# Editing a nanobody against aspartate 1-decarboxylase

The target, aspartate 1-decarboxylase: MLRFALKSKIHRAKVTHTNLYYEGSITIDEDLLVATDIKPNELVQVVNLNTGARFESYAIRGEKGTGIIGLNGGAARLGQIGDYLLIFTFCLIETVDFSSHKPKIIRVDEQNKPMK

The starting binder, a nanobody of 126 residues: EVQLVESGGGLVQPGGSLRLSCAASGFTFSKYQMYWVRQAPGKGLEWVATISQSGSKKYYVDSVKGRFTISRDNAKKSLYLQMNSLRAEDTAVYYCARNGPVIDESDGEPVMKMYRGQGTLVTVSS

Backbone model:
Amino acid sequence: MLRFALKSKIHRAKVTHTNLYYEGSITIDEDLLVATDIKPNELVQVVNLNTGARFESYAIRGEKGTGIIGLNGGAARLGQIGDYLLIFTFCLIETVDFSSHKPKIIRVDEQNKPMK
Amino acid sequence: EVQLVESGGGLVQPGGSLRLSCAASGFTFSKYQMYWVRQAPGKGLEWVATISQSGSKKYYVDSVKGRFTISRDNAKKSLYLQMNSLRAEDTAVYYCARNGPVIDESDGEPVMKMYRGQGTLVTVSS
């Protein structure tokens, strides 16, 4: 029996960009993608802590080391620069492996760099 | 081609002021939010300030709030950073920047690239 489990979480990422001009997506600094095992085009669920908005989109790669977190296309209407986000991914895990599963969770500072 | 040219850096004592300028060309400047990032010697890039396309919304990292002011002049395709009450920790190369999608030549995959110029050095020391 498969269980739907948290795979990845980026905690309190600060929106740095909004771009109505781009196709709908969430730009995420590649350093954060690697740290949380989120692939480009992977489905992400997003919570905007400032507005309460909850939405789904897909991750696109931002240039590593820049701290970019971008709301693109329709997502740009669901937040503004300076808002804080929770960014999640989920996975399916066999019940036998569920108790040993550990999600990859990071917290970031005001520069969107991983904290200790 | 996108070009961003920063200027106005220099040596200044703590408590002093500098005004940075950025001349933009090769794109429709008014369609892009613009931002300043900085890089201290041996450190990674740090976001400093962002300004909306019209200039109506401005955002700052906490460490510079009240001391730095970002502004833009869309008719002159120019971005500015007024830096007051400078501290030793503000020493860095400052870049003006915008983002845009490109294809990464190393793997053929899209990436949201930070376009930035060569930067201008600000040194705050007595």

The site on the target combines strands and loops. Its strand residues include H17, T18, T27, I60, R61 and G82, and its loop residues include T16, Y22, P40, E63, I68 and I81. Numbering is sequential along each chain and follows no antibody scheme.

All structures and binding changes here are computed, not measured, and reflect a model's assessment of each variant's interface. Each step edits the current lead, the best design so far, and is compared with it.

## Step 1: Y59→V

There is reason to expect that Y59→V, in CDR2, makes binding stronger. The starting design cannot be placed on the target with confidence, whereas the variant rests V59 against target I81 and G82. A compact nonpolar side chain plausibly suits that patch, though there are no reliable earlier contacts for comparison. This variant becomes the current lead.

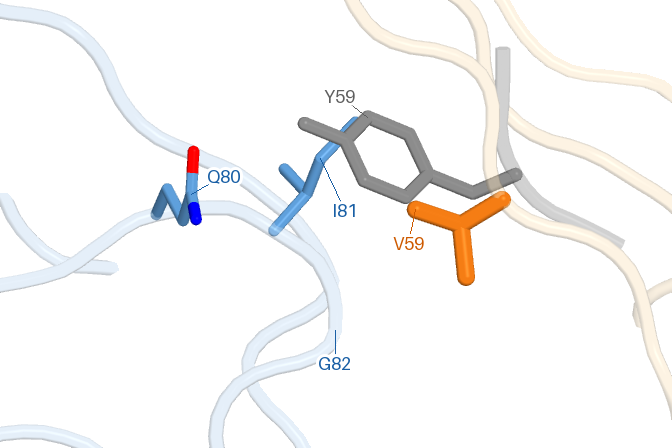
Y59→V beside target Q80, I81 and G82, with the old side chain gray, the new one orange and target residues blue. Dashes in these pictures mark polar contacts in a single prediction; the description keeps to bonds found in a majority of the models.

## Step 2: Q33→I

With Q33→I in place, the target is predicted to be engaged far worse than by the current lead. Q33, in CDR1, hydrogen-bonds to the backbone of target T16 and T18 and lies against target H17. An isoleucine side chain cannot make those bonds, which may be why the variant has no dependable placement. Q33 stays.

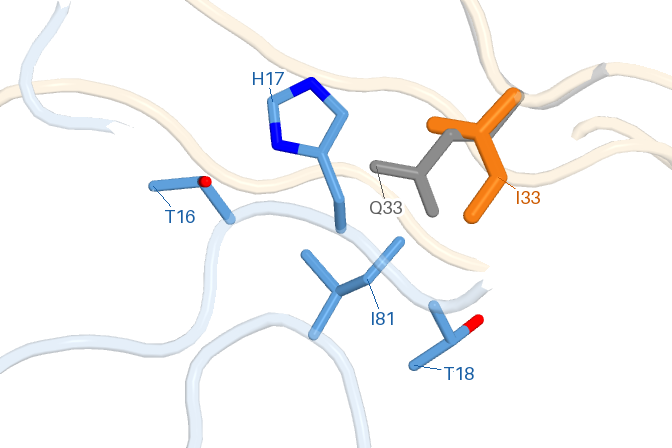
Q33→I with target T16, H17, T18 and I81.

## Step 3: V59→Y, E109→Q and M112→L

If V59→Y, E109→Q and M112→L are engineered into this binder, the target is expected to find it a much looser partner. In the current lead's CDR3, E109 makes a backbone hydrogen bond to target R61. Binder M112 nestles against target Y22, T27 and I68, pairing its backbone with that of R61 and E63.

The variant's position is uncertain. Undoing step 1 is a plausible cause, but the three edits cannot be separated, and none is kept.

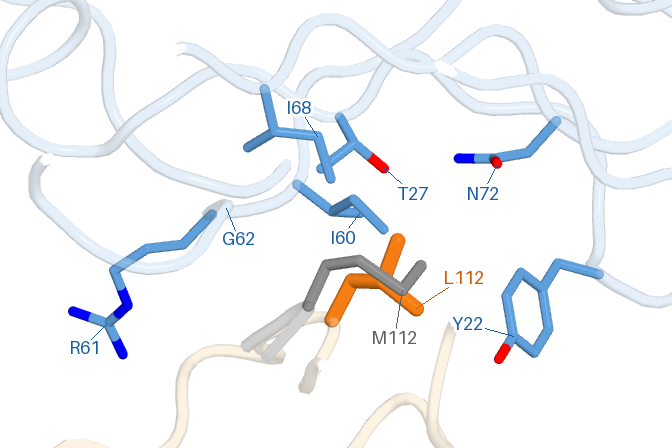
M112→L among target Y22, T27, R61 and I68.

## Step 4: D104→E

The predicted effect of D104→E on binding is strongly unfavorable. D104, in CDR3, forms a salt bridge with target R61, and with glutamate no reliable complex emerges. The charge is unchanged, so the extra methylene may misplace the carboxylate or disturb the loop. Even a conservative edit changes geometry. D104 is retained.

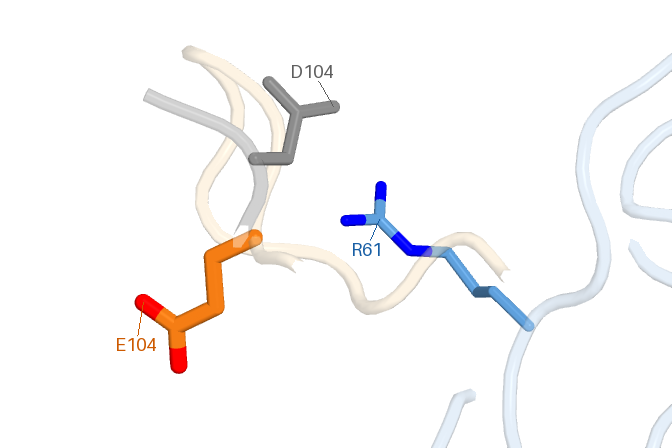
D104→E near target R61, with the variant laid onto the earlier design's pose.

## Step 5: N99→Y

The thing to know about N99→Y is that it greatly weakens the modelled interaction. N99, at the start of CDR3, touches target I68, while the tyrosine variant has no trustworthy contacts to inspect. One reading is that a large ring does not fit here. The edit is dropped.

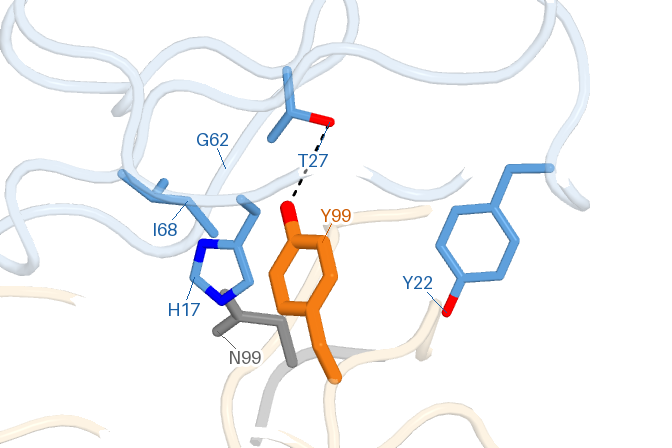
N99→Y with target H17, Y22, T27 and I68.

## Step 6: S54→D, V59→Y and M112→P

Together, S54→D, V59→Y and M112→P amount to a large predicted setback. S54, in CDR2, has no steady target contact to lose, but V59 and M112 both lie against the target, and the variant finds no settled position. Proline lacks a backbone NH and could disrupt the pairing with target R61 and E63, although its share of the loss is not isolated. The current lead stands.

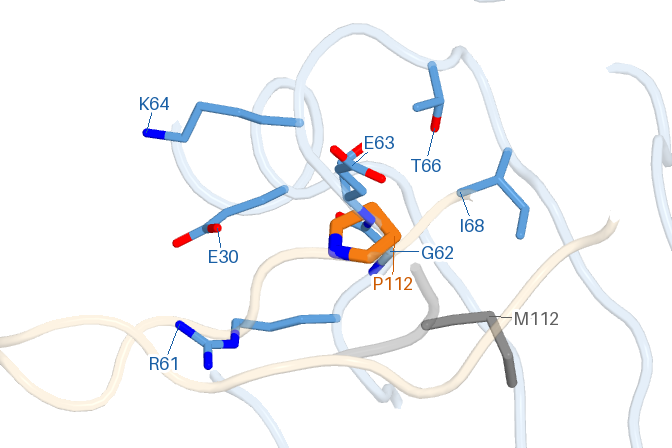
M112→P near target R61, G62, E63 and I68, with the variant overlaid on the earlier design's pose.

## Step 7: Q33→L, Q53→Y and N99→R

There is reason to expect that Q33→L, Q53→Y and N99→R make binding much weaker. Q53, in CDR2, only grazes target T18, while binder positions 33 and 99 have each been sensitive alone. Leucine gives up the hydrogen bonds of Q33, and arginine adds bulk and charge near target I68. Any of the edits might account for the variant's uncertain placement, and all are discarded.

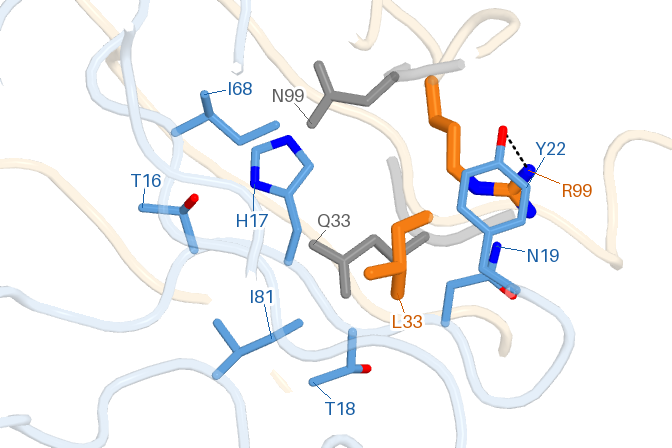
Q33→L and N99→R with target T16, H17, T18, Y22 and I68.

## Step 8: M114→G

With M114→G in place, predicted engagement of the target falls far below that of the current lead. M114, in CDR3, leans on target T66 and makes a backbone hydrogen bond to target E63. Glycine removes the side chain and loosens the backbone, either of which could explain why no clear binding mode remains. M114 stays.

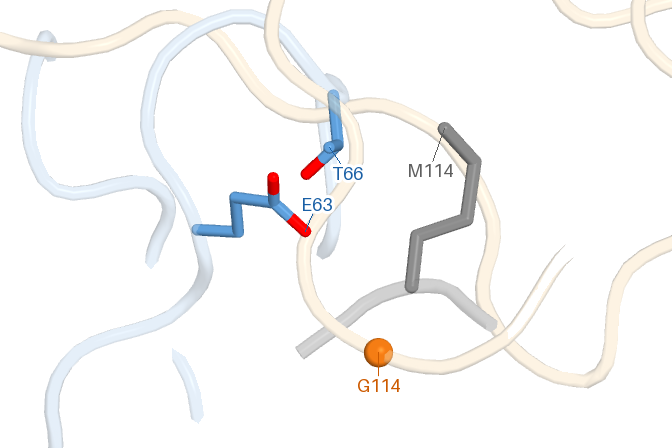
M114→G beside target E63 and T66, with the variant superimposed on the earlier design's pose.

## Step 9: T50→F, K57→Y and E109→Y

Built with T50→F, K57→Y and E109→Y, the binder is expected to be a far looser partner. T50 and K57, in CDR2, both contact target I81, and binder E109 has its backbone bond to target R61. None of these contacts can be followed reliably in the variant. Two new rings may crowd target I81, but no single edit can be blamed. The current lead is unchanged.

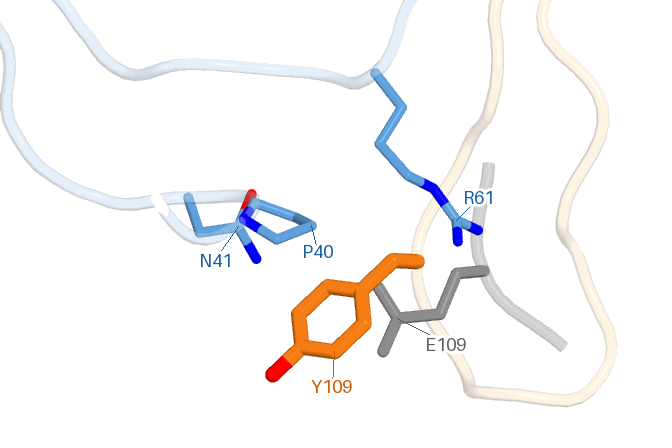
E109→Y with target P40, N41 and R61.

## Step 10: S54→D, G100→V and P101→M

The computed effect of S54→D, G100→V and P101→M on binding is favorable. Binder position 54 has no steady target contact before or after. In CDR3, V100 brushes target Y22, where glycine has no lasting contact, and M101 keeps proline's contact with Y22 while also reaching target I60. Binder K113 now meets target E63 as well.

Wider nonpolar coverage is a reasonable explanation, though replacing glycine and proline may also reshape the loop. All three edits enter the current lead as a group.

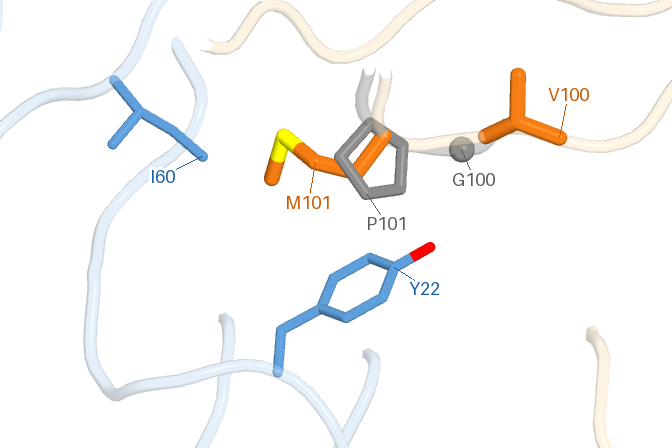
P101→M and G100→V beside target Y22 and I60.

## Step 11: Q33→I

Tried on the updated lead, Q33→I again sharply weakens the predicted interaction. Q33 still bonds to the backbone of target T16 and T18, and the isoleucine variant again cannot be placed securely. The gains of step 10 apparently do not make this polar contact dispensable. Q33 remains.

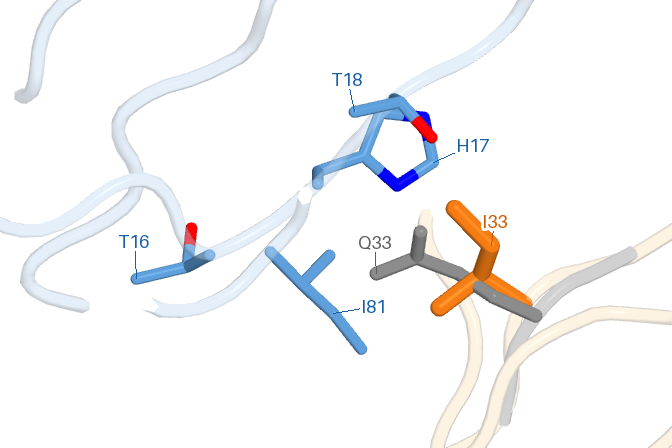
Q33→I near target T16, H17, T18 and I81, with the variant laid onto the earlier design's pose.

## Step 12: Q33→Y, D107→G and M112→D

In sum, Q33→Y, D107→G and M112→D are a major setback for predicted binding. They replace the hydrogen-bonding glutamine, remove the salt bridge from CDR3's D107 to target R61, and put a charge where methionine meets target Y22 and I68. Each is a plausible liability, and the variant gives no credible complex from which to tell them apart. None carries forward.

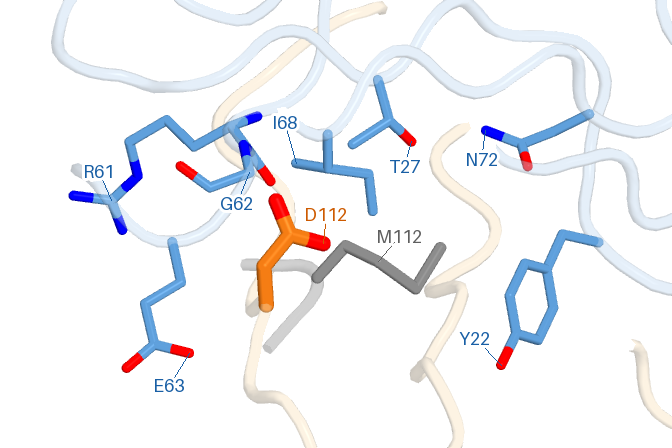
M112→D among target Y22, T27, R61, E63 and I68, with the variant overlaid on the earlier design's pose.

## Step 13: V59→Y, D107→T and M112→Q

There is reason to expect weaker binding from V59→Y, D107→T and M112→Q. Y59 touches target I81 and G82 as valine does, so tyrosine can be accommodated in this background. Q112 keeps the backbone pairing and the contacts with target T27 and I68, adding a hydrogen bond to T27 but losing Y22. T107 only skims target R61, leaving no salt bridge.

Elsewhere, binder E109 loses its bond to target R61, and binder K57 trades packing against target Q80 and I81 for a hydrogen bond to Q80. The new polar contacts seem not to repay these losses, and the current lead is kept.

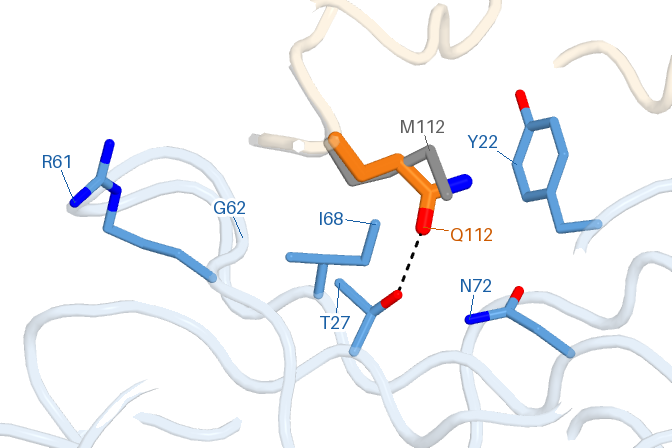
M112→Q with target Y22, T27, R61 and I68.

## Step 14: M101→L

With M101→L in place, the target is predicted to be engaged about as well as by the current lead. Leucine keeps the contact with target Y22 but no longer reaches I60. This suggests that touching I60 from this position is not essential, and cautions against crediting step 10 to that contact. M101 stays.

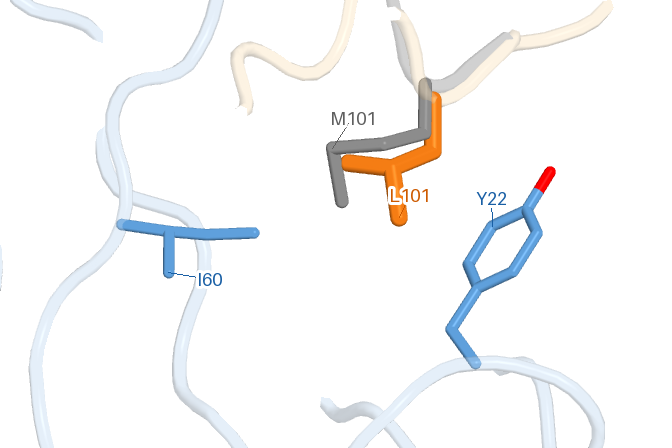
M101→L beside target Y22 and I60.

## Step 15: V111→D

If V111→D is engineered into this binder, the target is expected to find it a much looser partner. V111, in CDR3, lies against target R61 and G62, whereas the variant has no well-defined placement. A nearby arginine does not guarantee a salt bridge: aspartate may have to shed water here without gaining a well-aligned partner. V111 is retained.

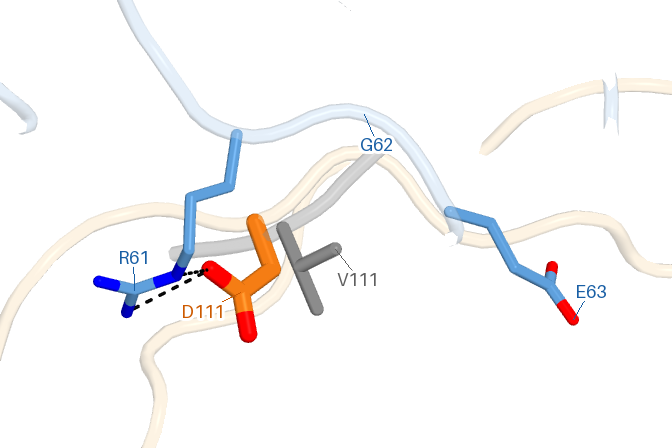
V111→D with target R61, G62 and E63.

## Step 16: E109→L

The predicted effect of E109→L on binding is favorable. The backbone hydrogen bond to target R61 gives way to contact between leucine and target P40, and binder P110 settles against target I60. The glutamate forms no salt bridge in the preceding design, so exchanging its charge for nonpolar surface plausibly costs little and improves the fit. L109 joins the current lead.

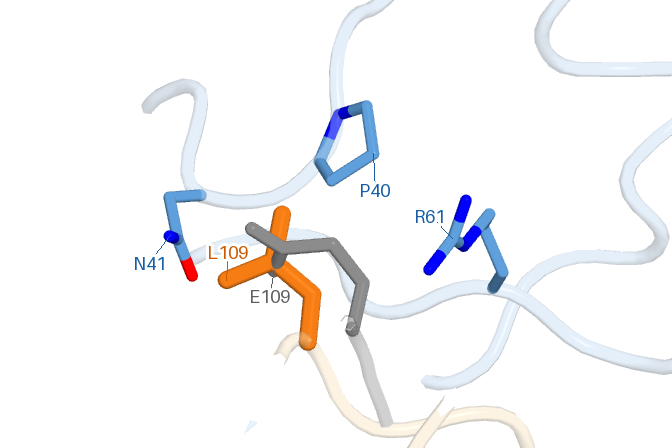
E109→L beside target P40, N41 and R61.

## Step 17: M112→L

The thing to know about M112→L is that it leaves the modelled interaction about as strong as before. Leucine preserves the backbone pairing with target R61 and E63 and the contacts with Y22 and T27, while exchanging I68 for H17. Either nonpolar side chain seems to serve, which hints that the loss in step 3 involves the other edits, although the background differs. M112 is kept.

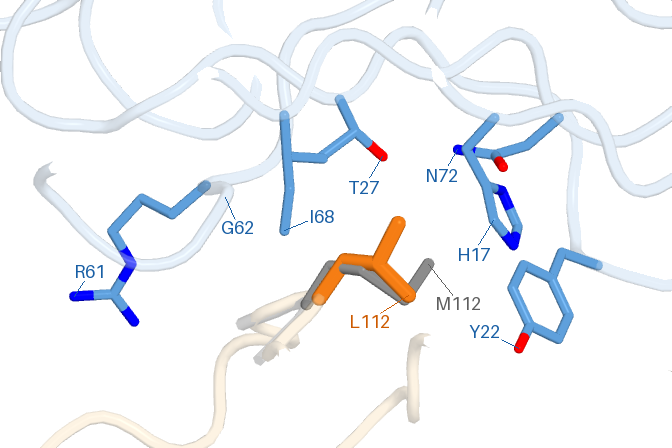
M112→L among target H17, Y22, T27 and I68.

## Step 18: D107→Y

In short, D107→Y is a predicted setback. The salt bridge to target R61 becomes a glancing touch. Binder M101 also loses target I60, and binder L109 loses target P40, so the aspartate may help hold the surrounding loop in place. This agrees with step 13, where the same bridge disappears. D107 stays.

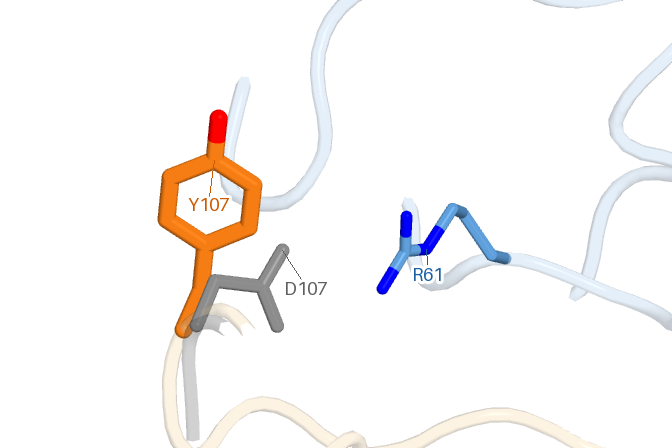
D107→Y beside target R61.

## The design with S54→D, Y59→V, G100→V, P101→M and E109→L

The best design overall is the lead from step 16: EVQLVESGGGLVQPGGSLRLSCAASGFTFSKYQMYWVRQAPGKGLEWVATISQDGSKKVYVDSVKGRFTISRDNAKKSLYLQMNSLRAEDTAVYYCARNVMVIDESDGLPVMKMYRGQGTLVTVSS

It is predicted to bind far better than the starting design, and its interface is modelled with confidence.

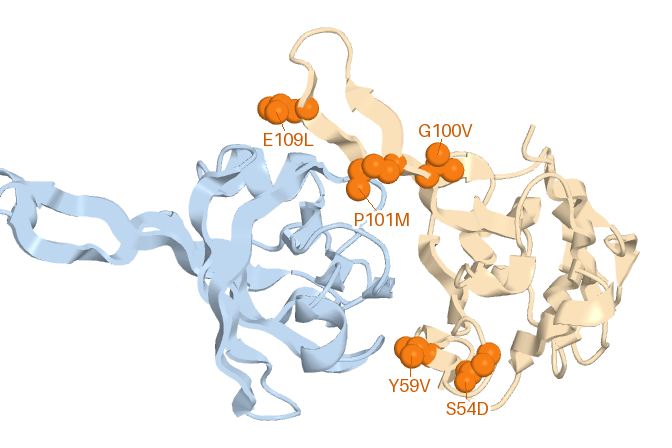
The whole final complex, with the target pale blue, the binder pale orange and the side chains that differ from the start as orange spheres.

## What this target wants from a binder

The predictions favor a CDR3 that runs along target residues 60 to 63. Binder D104 and D107 both bridge to target R61, and aspartate is preferred to every replacement tried, even glutamate at 104. Binder position 112 pairs its backbone with the target and accepts methionine or leucine against target Y22 and T27.

Around this core, the predictions favor nonpolar side chains on the binder: methionine or leucine at 101 on target Y22, leucine at 109 on target P40, valine at 111 on target R61 and methionine at 114 on target T66. In CDR2, valine is favored at 59, where it joins T50 and K57 around target I81. Amides suit two other binder positions, with Q33 bonding to the backbone of target T16 and T18, and N99 bonding to target H17 in the final model.

The edits to avoid, on these predictions, are those that strip the hydrogen bonds from binder position 33, put a large ring at 99, lengthen the acid at 104, remove it at 107, introduce one at 111 or reduce 114 to glycine. Proline or aspartate at 112 and aromatic residues at 50 and 57 are also suspect, though they appear only alongside other edits.